The binder covered a largely hydrophobic stretch of β-sheet on the DNA mismatch repair protein MutT from Micrococcales, together with loops near both ends of the target chain and the edge of a helix.

Target sequence: MVAHPALIPASYVYLRRRGDGGRVEVLLQQRANTGYRDGHWVAGAAGHVDLGEAARHAAVREAREELGVRIAPEDLALLTVMQRTDGTDAPIEQRVDWFWCADRWEGEPRIVEPHKCAGLDWFALDALPAPIPDYERHVIAALGGAPLDLDSTWRHRAEP

The starting design was a 64-residue minibinder with two helices joined by a loop: HRLTPAERRHRDYLEPRLSRLIRVLERSLAAARRDGADPEVVQELEIALRLAREAFYEEVILKQ

Here is the predicted structure of the unmutated complex.
């Protein structure tokens, strides 16, 4: 209330494919040695929006930097935007996140920065790994082809 | 281009969320300016607001 937190803009990229039996799969990376949510499975690529950069182009840049793939900007679909907090005043937890999905890209996803990423794998939406941050689990659930329900709650603050 | 039913539902999902986000950011920015918050805080709020307005334009206005 009294504080004026900065809201850190970031883009999150979910690569989506059809696996065996037609199951929808998502590419997730496991964070390591980053100092934030290490050990969690998260979007295949993500990062802060740079100064002067559109959130869509940040998604393209992060996919290249973290996965080594090229996504045409028009092949990114915006899933949602979420103002997010964990209820503390910690600056890193005051976020505005853009969540993107792509169904096609050029190149084969790989771990470009192995010191920051302990794993990279495809998961069926009904067999997701753990742990995944709550806000990402909410978004990942929408990848199954159904649009987000109009009654869906978006999170802009998590209670302690 | 005509939107599919799923695309219309998604636009209708995004519109109120993006509208609310824009209003929250406008209020936060106004309060930060009024209270003399650090320039970096003001700048980040300005950037977030611009990005939210861009998303609203792309996902709602252009998909009317």
């Amino acid at each position: 209330m009294v504080a004026h937190p900065a809201l850190i803009p970031a883009s999150y990229v979910y690569l989506r494919r059809r696996g065996d039996g037609g199951r929808v799969e998502v590419l997730l990376q496991q964070r390591a040695n980053t100092g934030y949510r290490d050990g969690h499975w998260v979007a295949g690529a993500a990062g802060h929006v740079d100064l002067g950069e559109a959130a869509r182009h940040a998604a393209v840049r992060e996919a290249r930097e973290e996965l080594g793939v090229r996504i045409a900007p028009e092949d990114l679909a915006l899933l949602t935007v979420m103002q997010r907090t964990d209820g503390t005043d910690a600056p890193i937890e005051q976020r505005v996140d853009w969540f993107w999905c792509a169904d096609r890209w050029e190149g084969e996803p790989r771990i470009v920065e192995p010191h920051k990423c302990a794993g990279l794998d495809w998961f069926a939406l009904d067999a997701l790994p753990a742990p995944i941050p709550d806000y990402e689990r909410h978004v990942i659930a929408a990848l199954g082809g159904a649009p987000l329900d109009l009654d869906s709650t978006w999170r802009h603050r998590a209670e302690p | 281009h005509r939107l599919t039913p799923a695309e219309r539902r998604h636009r209708d999902y995004l519109e109120p969320r993006l509208s609310r986000l824009i209003r929250v950011l406008e209020r936060s920015l106004a309060a930060a300016r009024r209270d003399g918050a650090d320039p970096e805080v003001v700048q980040e709020l300005e950037i977030a607001l611009r990005l939210a307005r861009e998303a609203f334009y792309e996902e709602v206005i252009l998909k009317q």

All structures and binding effects described here were computed, and it would take experiments to confirm them. Each variant was made from the best design up to that point, called the parent sequence.

With H10M, L18V and L21M included, the binder was predicted to fall far short of the parent sequence. Its His10 had hydrogen-bonded to the backbone of target Leu78 and Leu79, while its Leu18 and Leu21 had rested on target Val81, with Leu21 also reaching Val96. Methionine cannot reproduce those hydrogen bonds, but the variant had no reliable modelled placement, and no single mutation could be blamed.

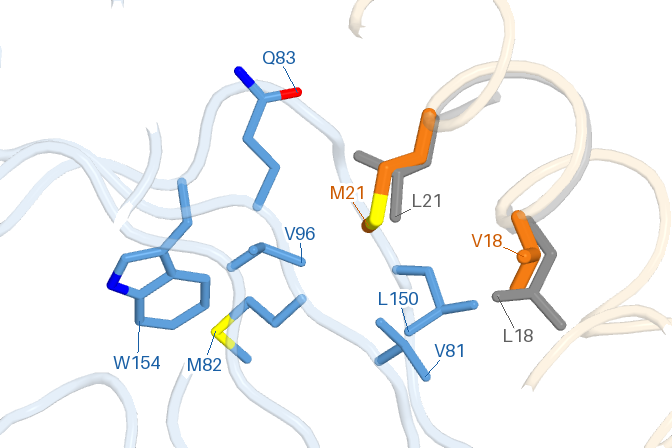
L21M and L18V near target Val81 and Val96, with old side chains in gray, new ones in orange and target residues in blue. In every panel, a dashed line is a polar contact in that particular model; the text counts only contacts that most of the models share.

E44A in the binder was expected to lower affinity sharply. Glu44, on the second helix, had lain against target Ala6, and with alanine there the binding arrangement became uncertain. That modest contact hardly explained so large a loss, although a polar side chain may have mattered here.

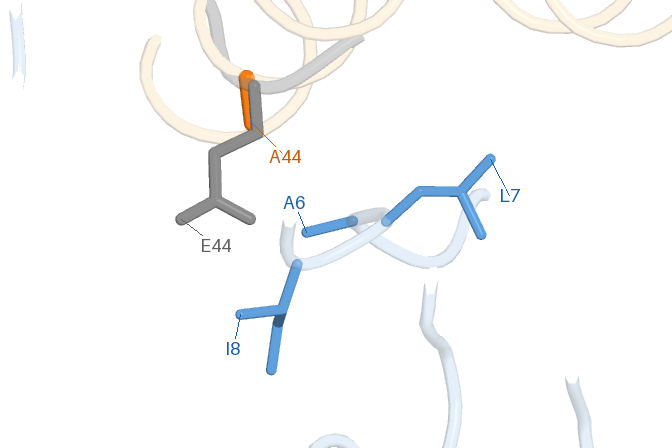
E44A, overlaid on the parent pose, beside target Ala6, Leu7 and Ile8.

The L25Y, A31D and A55L variant showed much poorer predicted binding. The original residues had only grazed the target: Leu25 at Leu7, Ala31 at His4, and Ala55 at Leu78 and Trp98. Larger side chains may not have fitted, but no dependable complex emerged to show this or to separate their effects.

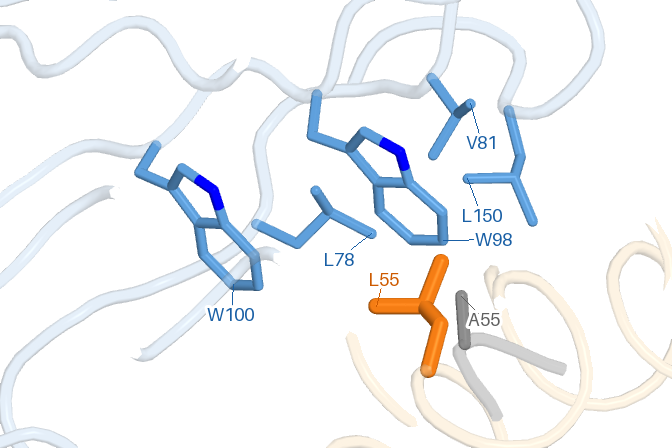
A55L near target Leu78, Trp98 and Trp100.

Computed binding strength for the Y13L variant seemed lower than for the parent sequence. Binder Tyr13 had hydrogen-bonded to target Thr80 and nestled against Thr80, Leu148 and Leu150. Leucine, lacking the ring's reach and the hydroxyl, made no lasting contact. Binder His10 also lost its bond to the target Leu79 backbone, suggesting that the tyrosine steadied this part of the first helix.

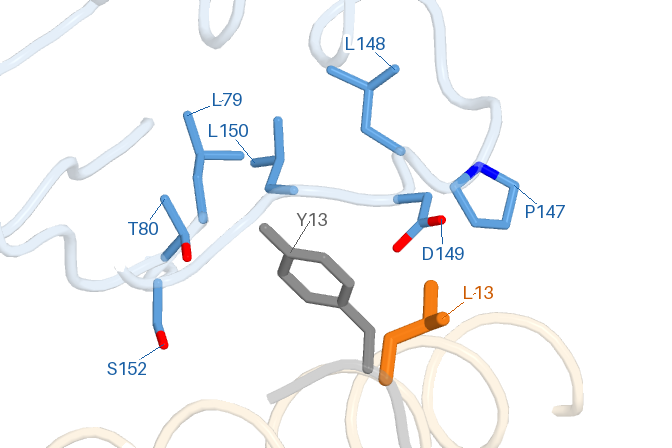
Y13L among target Thr80, Leu148 and Leu150.

What A37I did to modelled binding was weaken it greatly. Ala37, in the binder's loop, had sat against target His4, which isoleucine scarcely met. Binder Ala32 and Asp35 lost their hold on His4 too, including the Asp35 hydrogen bond. The branched side chain probably disrupted a small cradle for the histidine.

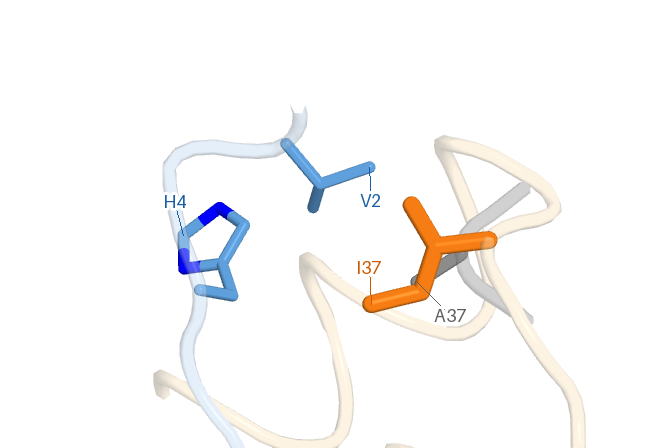
A37I beside target Val2 and His4.

As long as L18F was included, the binder was predicted to underperform the parent sequence by a wide margin. Phenylalanine kept the leucine's contact with target Val81 and added Leu78, so the contacts did not explain the loss. A rigid ring may have sat less comfortably on the sheet than leucine.

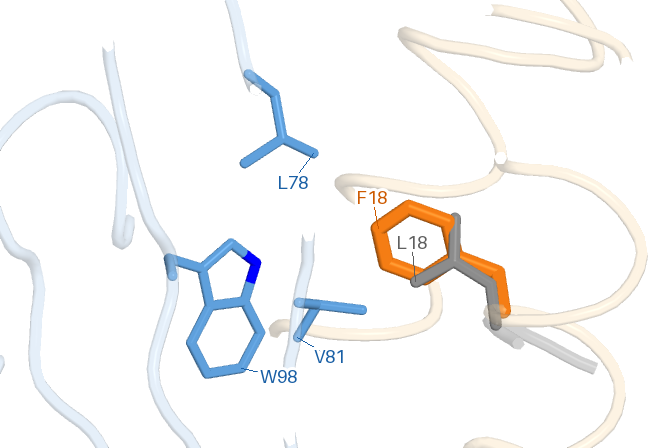
L18F with target Leu78, Val81 and Trp98.

L21A, S28A and L45R together were expected to reduce affinity severely. Binder Leu21 had covered target Val81 and Val96, Leu45 had met target Leu7, and Ser28 had no regular partner. The variant could not be placed with confidence. Shrinking one leucine and replacing the other with a charged residue plausibly spoiled hydrophobic packing, though neither change was tested alone.

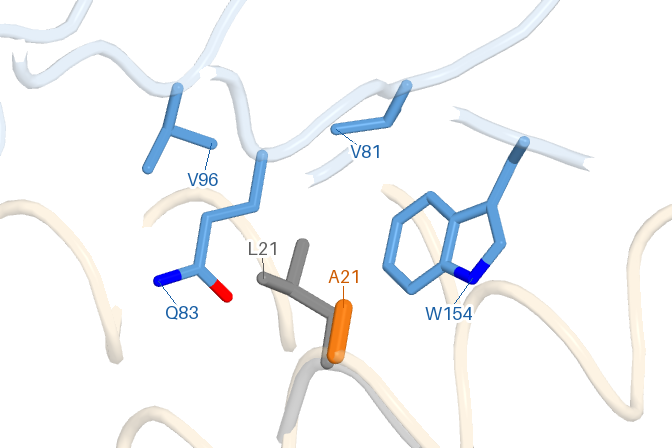
L21A, overlaid on the parent pose, near target Val81 and Val96.

The A48M variant showed far poorer computed binding. Binder Ala48 had lightly brushed target Leu7 and Trp98, and methionine left the complex without a well-defined arrangement. Its long side chain may have needed more room than this spot offered.

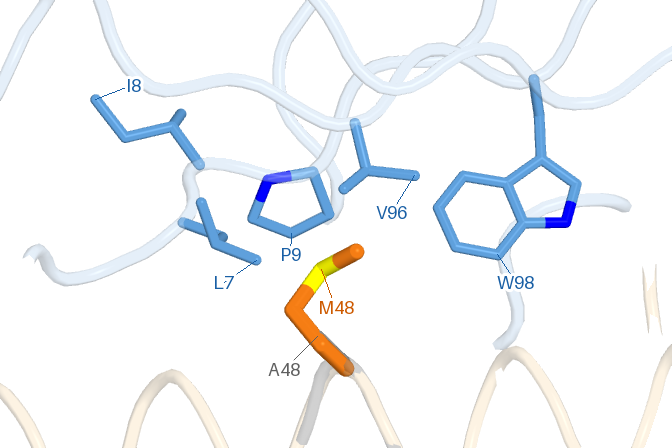
A48M near target Leu7, Pro9, Val96 and Trp98.

Predicted binding strength for the D12E, L18Y and E59W variant seemed much lower than for the parent sequence. Binder Asp12 had made no persistent contact, while Leu18 had leaned on target Val81 and Glu59 on target Leu78. No trustworthy structure resulted. A ring at position 18 was a reasonable suspect given L18F, but the other mutations could have contributed.

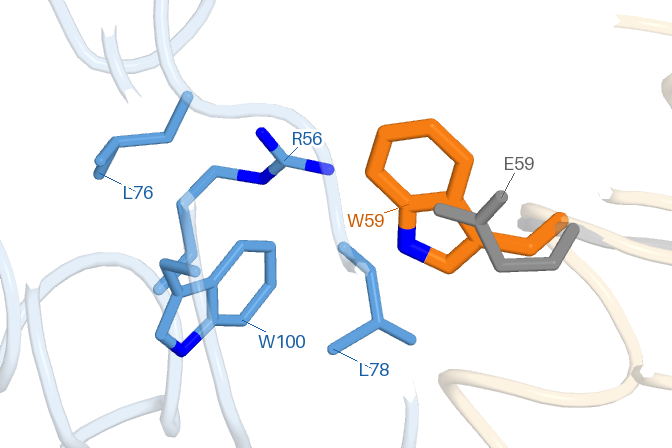
E59W, overlaid on the parent pose, near target Arg56 and Leu78.

What A32P did to predicted binding was weaken it drastically. Binder Ala32 had touched target His4 from late in the first helix, and the variant found no convincing position on the target. Proline cannot donate a helical backbone hydrogen bond, so it probably distorted this segment.

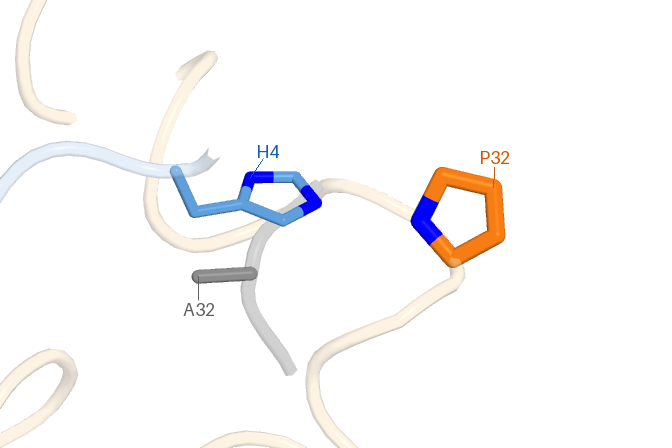
A32P, overlaid on the parent pose, beside target His4.

With E44D included, the binder was expected to underperform the parent sequence. Aspartate kept both the negative charge and the contact with target Ala6, leaving no evident cause for the decline. Holding the charge closer to the binder's backbone may have been unfavorable.

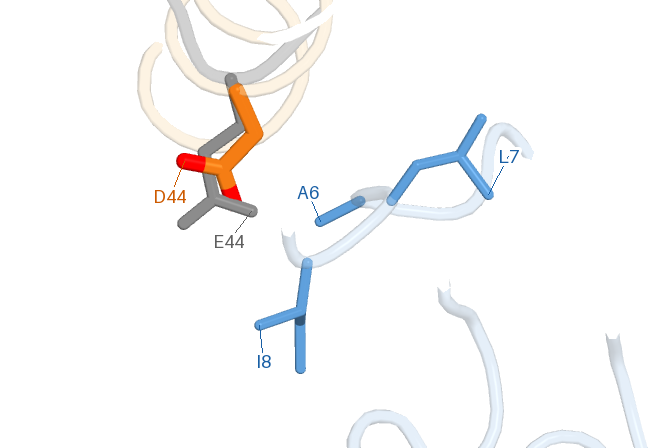
E44D next to target Ala6, Leu7 and Ile8.

L45Y in the binder was expected to raise affinity for the target. Tyrosine preserved the leucine's packing against target Leu7 and added a hydrogen bond to the Pro5 backbone. Binder Glu44 gained a bond to the target Leu7 backbone, while binder Leu21 lost touch with target Val96. Firmer polar attachment to the target's N-terminal loop apparently outweighed that loss, and this variant became the parent sequence.

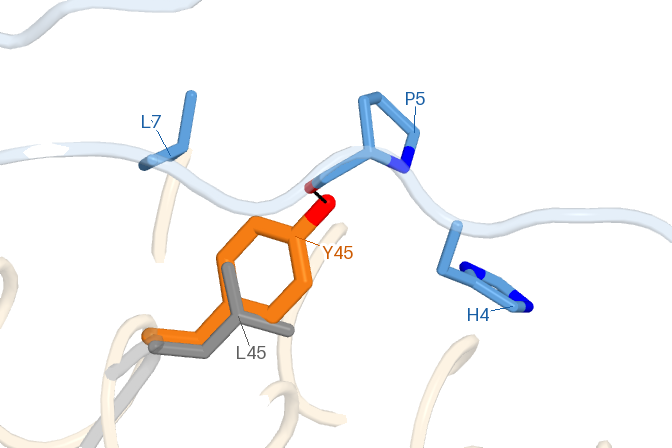
L45Y with target His4, Pro5 and Leu7.

The A48N variant showed better predicted binding. Where alanine had only skimmed target Val96 and Trp98, asparagine packed against Val96 and hydrogen-bonded to the target Leu7 backbone, a link that binder Glu44 gave up. On the first helix, Tyr13, Leu14 and Leu18 gained contacts with target Asp149, Leu78 and Trp98, respectively. A compact amide able to pair with backbone seemed to suit this site better than methionine, although A48M had been tried in an earlier background. A48N was carried forward.

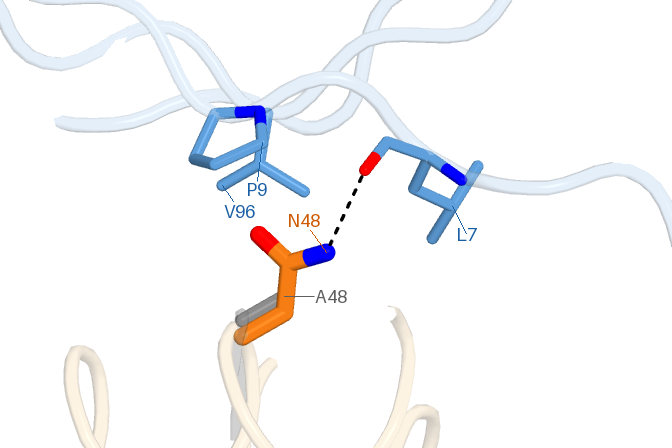
A48N among target Leu7, Pro9 and Val96.

Modelled binding strength for the V41W variant seemed lower than for the parent sequence. Tryptophan retained the valine's contact with target His4 and reached Pro5, and binder Glu44 regained its bond to target Leu7. However, binder Asp35 no longer packed against His4. As with A37I, extra bulk may have disturbed the fit around the histidine.

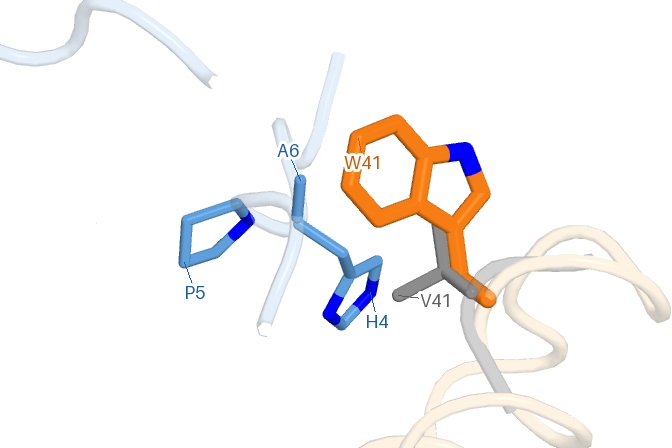
V41W beside target His4, Pro5 and Ala6.

What Q43N did to computed binding was leave it about as it was. Binder Gln43 had only just reached target Leu51, and the shorter asparagine had no consistent partner. Binder Ile47 also lost contact with Leu51, suggesting that this rim contributed little. The mutation was not kept.

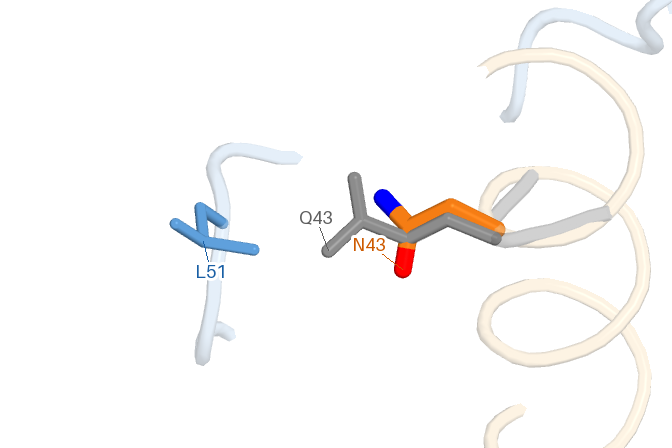
Q43N near target Leu51.

With R17K, E44S and Y45L included, the binder was predicted to outbind the parent sequence. Binder Arg17 had formed a salt bridge with target Asp149, bonded to the Leu150 backbone and touched Ser152. Lysine instead hydrogen-bonded to target Thr80 and the backbones of Val81 and Asp151, and lay along Leu150, Asp151 and Ser152, bridging the sheet and the C-terminal loop. Nearby, binder Tyr13 gained a bond to the target Asp149 backbone and contact with Leu150.

On the second helix, Ser44 kept the contact with target Ala6 and bonded to the Leu7 backbone. A small neutral hydroxyl may have offered what alanine and aspartate could not. The restored Leu45 still met target Leu7 but gave up the bond to Pro5, and binder Leu51 lost contact with target Trp98. All three mutations were kept, and none could be credited individually.

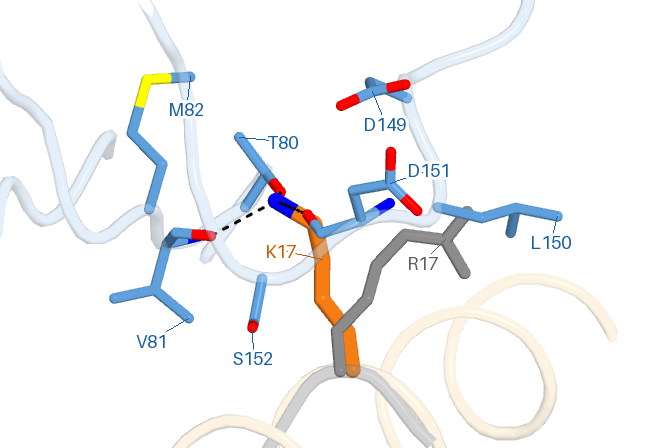
R17K among target Thr80, Val81 and Asp149 through Ser152.

This variant was the best overall, with far better predicted binding than the starting design, from which it differed by R17K, E44S and A48N: HRLTPAERRHRDYLEPKLSRLIRVLERSLAAARRDGADPEVVQSLEINLRLAREAFYEEVILKQ

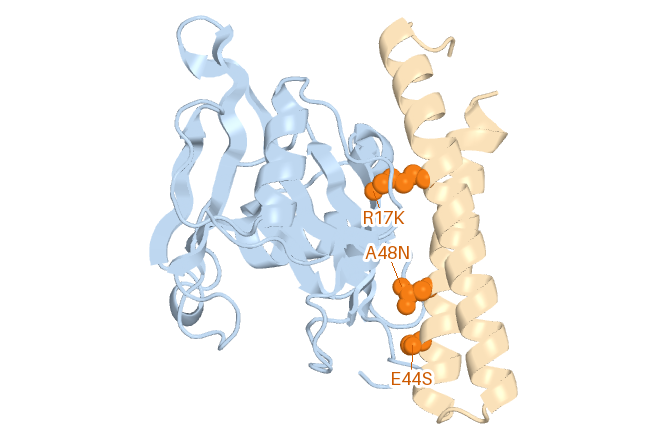
The final complex, with the target in pale blue, the binder in pale orange and side chains that differ from the start as orange spheres.

The predictions favored a binder that covered the sheet with moderately sized hydrophobic side chains and hydrogen-bonded to the target backbone around them. On the first helix, this meant His10 at the strand carrying target Leu78 and Leu79, tyrosine at position 13 beside target Thr80, and leucines at 18 and 21 over target Val81. On the second, it meant a compact amide at 48 for the target Leu7 backbone and leucine or tyrosine at 45 against the same residue. Binder Lys17 and Ser44 added further backbone bonds, though they were supported only in combination. Binder Leu51 against target Pro9 and Ala54, and the salt bridges from Glu58 and Glu59 to target Arg56, extended the modelled interface but were not tested individually.

Around target His4, the predictions favored keeping the binder's small residues, Ala32, Asp35, Ala37 and Val41. They disfavored added bulk at 37 or 41, proline at 32, leucine at 13, an aromatic ring at 18, alanine or aspartate at 44, and methionine at 48.